Substitutions in a minibinder designed against a PilZ domain-containing protein from Paenibacillaceae

Target sequence: MINTRRTEPFRYSLNPPIAASLEIVSIDGQALPLKPAQIELIDISKSGCRVRTELNLHASSHVIRVLLHVRLSDENRTFSGEIRWQRELEPPNHHYGLHLELNDEEKEALNVELRGMAASRRIIVK

Starting binder sequence: DEEGKSIEELLEKLKEQIKKLGKESSEEGVKIFFKNLKAIAKKVSKEEDDKKYFKAIQLIVALLSAAKEKNFEKMEKLYEELKKVLQ

Co-folded model of the target and the binder:
């Protein structure tokens, strides 16, 4: 295994937050026919992100799988993922930490896009 | 076919299924509960009022949690709240 510090994920703060759509795929293995919720993407890395919404999903009690639909720069992207945590911040808002399921190629493509956005001063590296 | 049923009819079916589960819980009864709840979610997804929609979804998710805990008393309370939101 090659040990390199460049494999550590950088997390990019999005200021202002980017409007996105969160689709709930399943809750505890049960597919529900819910329409996508409009949410705000607060920060993102190649392995995870943080979103903000007034929707309370009670995520500490469930395994919730999602699709995140977002346009970071020029392309619409869809990320498959799972909610990892929920915090009540800035009431009535809830923040959700998502794990994003990306293979190595997809992670690199996302990293390149985020670095490009940071270079153009559209986002802030944390 | 649930497509032609009103939200009131679907809510009554859900109420009856919660009662049945409270008397005798079974895997088949839980599957019927999820089916009834999914039909309600489908109707709710047509709601144009986002505040009403978010409130209904929060109650639907809470019903799933209560069913997982087998807390039938809580399921009945959540059902009544859901009925209030959807009427």
């Amino acid at each position: 295994m090659i040990n390199t510090r460049r494999t550590e994920p950088f997390r990019y703060s999005l200021n202002p937050p980017i409007a996105a759509s969160l689709e709930i795929v399943s809750i505890d293995g049960q597919a529900l026919p819910l329409k996508p919720a409009q949410i705000e993407l607060i920060d993102i890395s190649k392995s995870g992100c943080r979103v903000r919404t007034e929707l309370n999903l009670h995520a500490s009690s469930h395994v919730i799988r999602v699709l995140l639909h977002v346009r970071l720069s020029d392309e619409n992207r869809t990320f498959s993922g799972e909610i990892r945590w929920q915090r009540e911040l800035e009431p009535p808002n809830h923040h959700y930490g998502l794990h994003l399921e990306l293979n190595d190629e997809e992670k690199e493509a996302l990293n390149v896009e985020l670095r490009g956005m940071a270079a153009s001063r559209r986002i802030i590296v944390k | 076919d649930e497509e032609g049923k009103s939200i009131e009819e679907l809510l009554e079916k859900l109420k009856e299924q919660i009662k049945k589960l409270g008397k005798e819980s079974s895997e088949e009864g839980v599957k019927i509960f999820f089916k009834n709840l999914k039909a309600i979610a489908k109707k709710v997804s047509k709601e144009e009022d986002d505040k009403k929609y978010f409130k209904a979804i929060q109650l639907i998710v809470a019903l799933l949690s209560a069913a997982k805990e087998k807390n039938f008393e809580k399921m009945e309370k959540l059902y009544e709240e859901l009925k209030k939101v959807l009427q």

The site on the target comprised strand residues Ile24, Ile27, Ala37 and Ile64, together with loop residues Asp28, Gln30 to Pro36, Glu54 to His58, Ser61 and His62. The 87-residue binder faced it with its second and third helices and the loop between them. All structures and binding effects described here were computed, not measured. Each variant was made from, and compared with, the best design so far, termed the incumbent.

1. Val61Phe and Ser65Ala were introduced in the third helix, where Val61 had packed on target Leu57 and Ser65 had grazed target Ser61 and His62. With both in place, the starting design was predicted to be outperformed, and the variant became the incumbent. Phe61 reached target Ile27, Leu32, Leu34, Leu57 and Ile64, and its backbone hydrogen-bonded to His62, while Ala65 remained peripheral. The ring probably filled a hydrophobic pocket too large for valine, although neither substitution was tested alone.

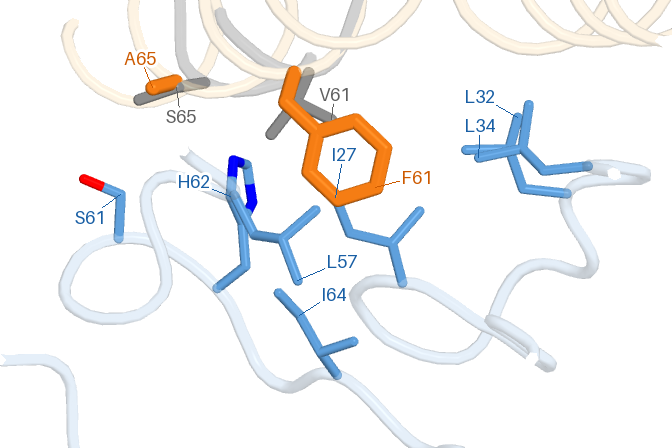
Val61Phe and Ser65Ala near target Ile27, Leu32, Leu34, Leu57, His62 and Ile64, with old side chains gray, new ones orange and target residues blue. These views use one predicted model apiece and draw its polar contacts as dashes; the text counts only contacts that most of the models share.

2. Phe61Tyr added a hydroxyl to that ring, and Leu64Met replaced a leucine resting on target Ile27. The pair rendered the binder less potent in the prediction and was dropped. Tyr61 kept the phenylalanine's contacts, Met64 made only glancing ones, and the second helix lost contacts with target Gln30 and Pro33. Burying a hydroxyl among hydrocarbon side chains may have been costly.

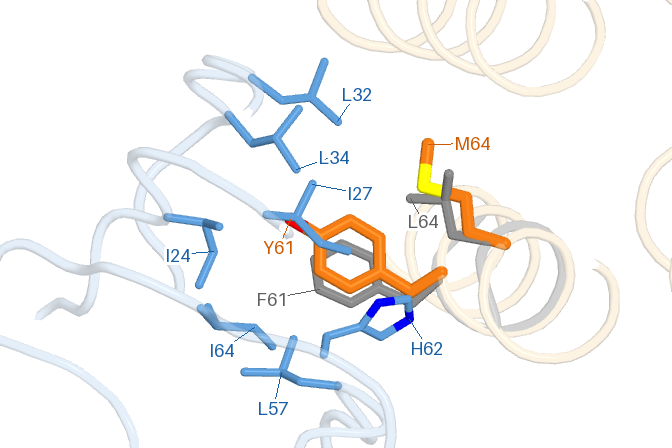
Phe61Tyr and Leu64Met near target Ile27, Leu32, Leu34, Leu57 and Ile64.

3. Gln58Glu altered a third-helix residue that had packed on target Leu55 and Asn56 and hydrogen-bonded to the Asn56 backbone. Placed in the incumbent, it shifted predicted binding favorably and was carried forward. Glu58 retained only the packing on Asn56 in this model, so the contacts did not explain the gain.

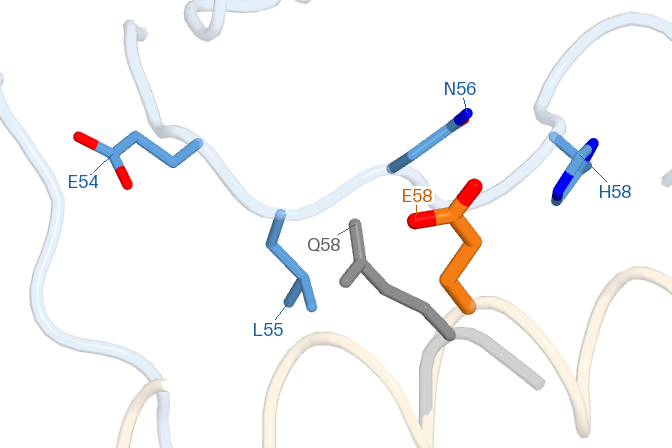
Gln58Glu beside target Glu54, Leu55, Asn56 and His58.

4. Tyr53Trp was combined with Phe61Tyr. Tyr53, in the third helix, had packed on target Lys35 and hydrogen-bonded to its backbone, while Phe61 had occupied the pocket. With these substitutions, the incumbent was expected to remain by far the better binder. Trp53 packed on target Lys35 and Ala37 but lacked the hydrogen bond, a plausible source of the loss, since Tyr61 kept the earlier contacts.

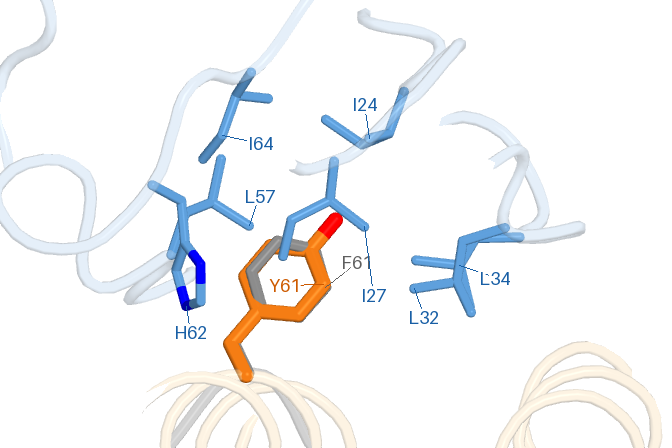
Phe61Tyr among target Ile24, Ile27, Leu32, Leu34, Leu57 and Ile64.

5. Lys38Met, in the second helix, and Ala65Trp enlarged the hydrophobic surface at two marginal positions. Lys38 had brushed target Ala31, Leu32 and Pro33, and Ala65 target Ser61 and His62. The variant was modelled as less potent and was set aside. Met38 packed on target Leu32 and Trp65 on target His58, but binder Phe61 lost its backbone hydrogen bond to target His62. The bulky indole may have disturbed the seating of the helix.

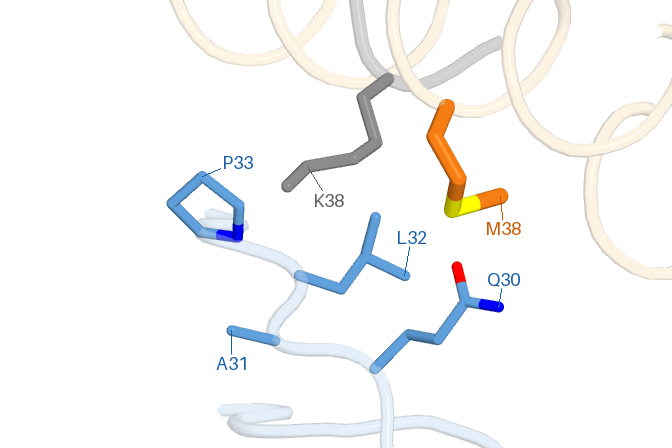
Lys38Met beside target Gln30, Ala31, Leu32 and Pro33.

6. Ser45Tyr was paired with Leu64Gly. Ser45, in the second helix, had touched target Leu34 and hydrogen-bonded to the backbone of Pro33 and Lys35; Leu64 had packed on target Ile27. Together they shifted computed binding favorably, and both entered the incumbent. Tyr45 packed on target Leu34 and Lys35, bonding to the latter through its own backbone, while Gly64 scarcely reached target His62. Binder Phe61 exchanged target Leu32 for Ile24, and binder Ala65 met target His58. Added aromatic packing or relief of crowding could each have been responsible.

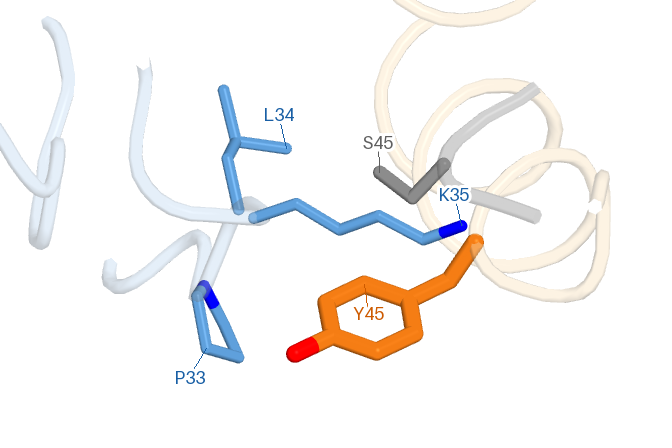
Ser45Tyr beside target Pro33, Leu34 and Lys35.

7. Lys31Gln and Lys38Ser removed two charges from the second helix. Lys31 had no steady target contact, whereas Lys38 now hydrogen-bonded to the backbone of target Ala31. The incumbent was predicted to be roughly matched, and it was retained. Gln31 stayed off the interface, Ser38 only skimmed target Leu32, and binder Lys42 came to pack on that leucine. The Ala31 bond therefore seemed dispensable or easily compensated.

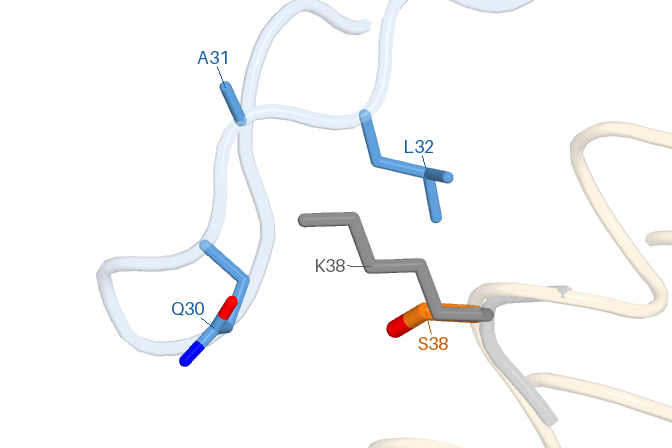
Lys38Ser near target Gln30, Ala31 and Leu32.

8. Lys31Gln was then made alone, at a position without a stable partner on the target. It left the binder about equally potent in the prediction and was not adopted. The glutamine likewise found no partner, suggesting that this charge mattered little to the interface.

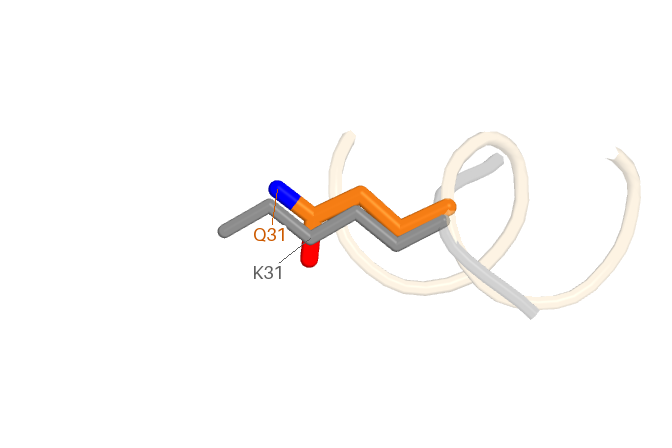
Lys31Gln, with no target residue close enough to be drawn.

9. Asp1Ser, in the amino-terminal loop, accompanied Lys31Gln; neither original residue had steadily touched the target. The pair left computed binding about where it was, and the incumbent stood. Both new residues remained out of contact, and added packing elsewhere, of binder Lys42 on target Leu32 and binder Phe61 on target His62, brought no evident benefit.

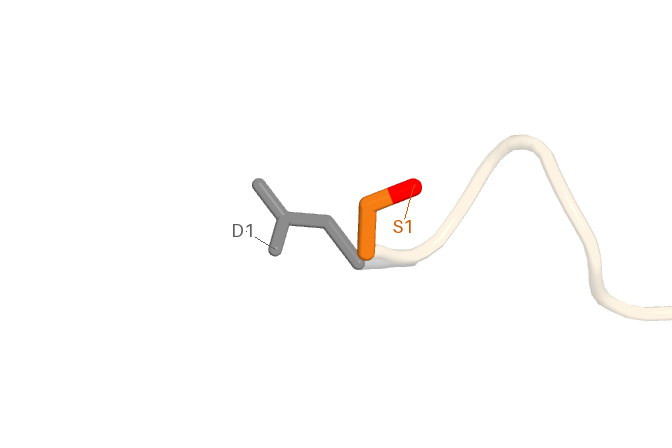
Asp1Ser, with no target residue near enough to be shown.

10. Glu58Leu was combined with Phe61Tyr. In the incumbent, Glu58 packed on target Asn56 and hydrogen-bonded to its backbone, and Phe61 lay against target Ile24, Ile27, Leu34, Leu57 and Ile64. The incumbent was predicted to stay far ahead as a binder. The variant could not be placed reliably on the target, so its contacts were unknown. Leucine could not have made the side-chain hydrogen bond, and the tyrosine hydroxyl may have added to the penalty.

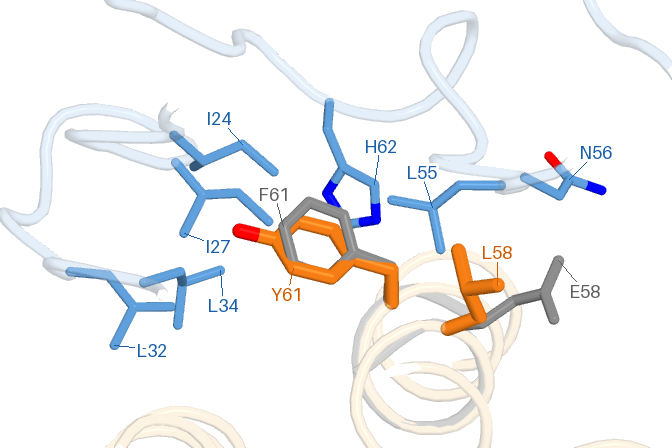
Phe61Tyr and Glu58Leu laid onto the earlier design's pose, near target Ile24, Ile27, Leu34, Leu55 and Asn56.

11. Leu63Ile changed the branching of a third-helix side chain that made no lasting contact with the target. The variant was modelled as about equally potent and was not kept. Ile63 also stayed clear of the target, as would be expected of a conservative change away from the binding face.

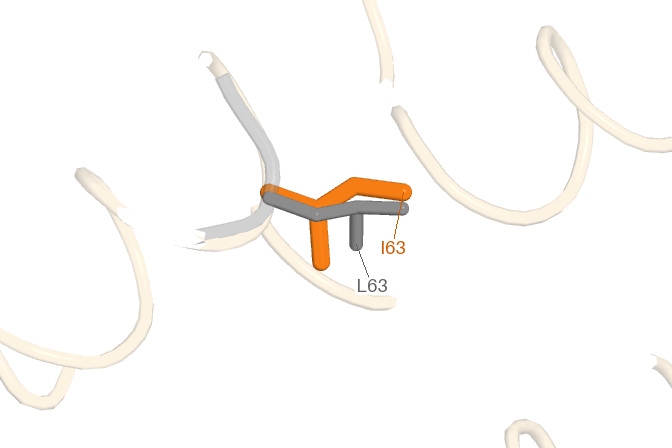
Leu63Ile, with no target residue within drawing range.

12. Tyr53Trp was made alone, replacing the tyrosine that packed on target Lys35 and bonded to its backbone. It shifted predicted binding very unfavorably and was rejected. Trp53 again touched target Lys35 and Ala37 without the hydrogen bond. Binder Tyr45 also lost its bond to Lys35, and binder Phe54 its packing on target Lys35 and Pro36, despite a new salt bridge from binder Asp50 to Lys35. The larger ring, lacking a hydroxyl, apparently disrupted the grip on this loop, and could alone have accounted for variant 4.

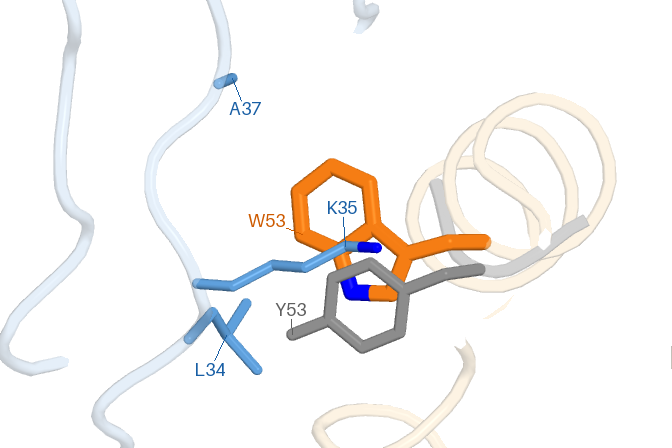
Tyr53Trp beside target Leu34, Lys35 and Ala37.

13. Tyr53Asn and Phe54Asn replaced adjacent aromatic residues in the third helix. Tyr53 had held target Lys35, and Phe54 had covered target Lys35, Pro36, Ala37 and Leu55. The incumbent was computed to be much the stronger binder and remained in place. Asn53 hardly reached Lys35, Asn54 kept only Leu55, and binder Lys38 and Tyr45 lost their hydrogen bonds to the target. Asparagine was probably too short and polar to stand in for these rings.

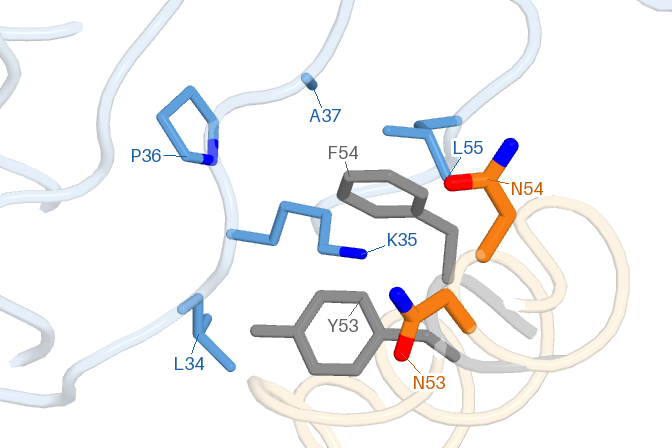
Phe54Asn and Tyr53Asn near target Leu34, Lys35, Pro36, Ala37 and Leu55.

14. Glu58Leu and Glu69Leu replaced two third-helix glutamates, the first bonded to the backbone of target Asn56 and the second at the fringe of target Ser61. The pair rendered the binder far less potent in the prediction and was discarded. As in variant 10, no dependable pose emerged. Their shared substitution suggested that position 58 needed a polar side chain, though Glu58Leu was never isolated.

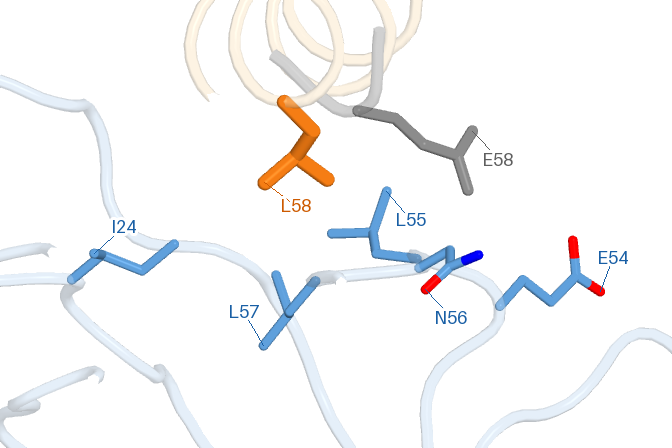
Glu58Leu near target Glu54, Leu55, Asn56 and Leu57.

15. Tyr45Glu was paired with Lys68Ile. Tyr45 had packed on target Leu34 and Lys35; Lys68, in the third helix, had formed a salt bridge with target Asp28 and a hydrogen bond to the backbone of target Ser61. Modelled binding shifted sharply for the worse, and neither was kept. The binder moved on the target: Glu45 held Lys35 but lost Leu34, Ile68 packed on Ile27 and Asp28, and binder Phe34 met Ile27, Gln30 and Leu32. Losing the lysine's polar anchor, the tyrosine's packing, or both probably allowed the slippage.

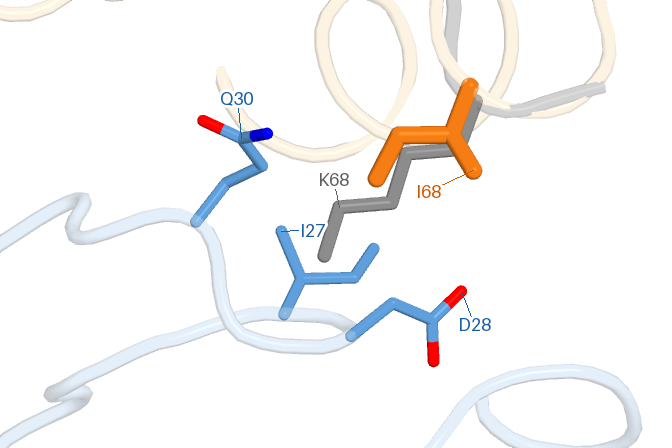
Lys68Ile near target Ile27, Asp28 and Gln30, with the old binder laid onto the new pose.

16. Gly64Thr and Ala65His enlarged two small residues, of which Gly64 had grazed target His62 and Ala65 had packed on target His58. The incumbent was predicted to remain the better binder. Thr64 packed on His62, and His65 contacted His58 and hydrogen-bonded to target Ser61, yet binder Phe61 lost its backbone bond to His62. The same loss had accompanied Trp65, suggesting that bulk here displaced the helix.

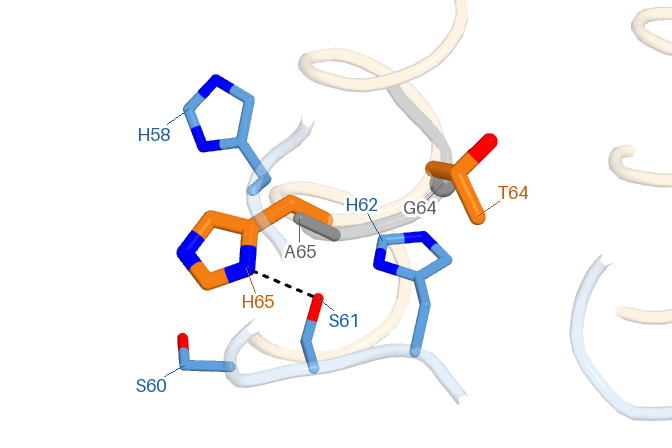
Ala65His and Gly64Thr beside target His58, Ser60, Ser61 and His62.

The best design overall was variant 6, carrying Ser45Tyr, Gln58Glu, Val61Phe, Leu64Gly and Ser65Ala. Its interface was modelled with confidence, and it was predicted to bind far better than the starting design.

Final binder sequence: DEEGKSIEELLEKLKEQIKKLGKESSEEGVKIFFKNLKAIAKKVYKEEDDKKYFKAIELIFALGAAAKEKNFEKMEKLYEELKKVLQ

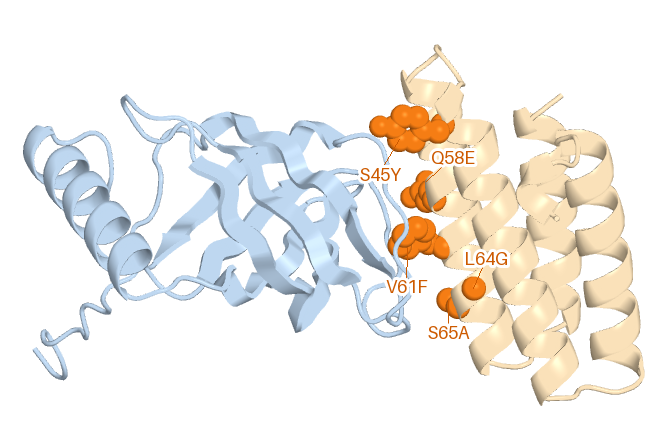
The final complex, with the target pale blue, the binder pale orange and side chains that differ from the start as orange spheres.

The predictions favored a hydrophobic center flanked by polar anchors. At binder position 61 they favored phenylalanine, set against target Ile24, Ile27, Leu34, Leu57 and Ile64. Along the target's Leu34 to Ala37 segment they favored aromatic residues: Tyr45, Phe54 and, most clearly, Tyr53 with its hydrogen bond to the Lys35 backbone. The preferred anchors were glutamate at binder position 58, facing target Asn56, and lysine at 68, facing target Asp28 and Ser61. Small residues suited binder positions 64 and 65, while positions 1, 31 and 63 tolerated the changes tried, as did 38 with serine. The predictions argued against tryptophan at 53 and, less directly because the substitutions came in pairs, against tyrosine at 61, short polar residues at 53 and 54, glutamate at 45, hydrophobic residues at 58 or 68, and bulk at 65.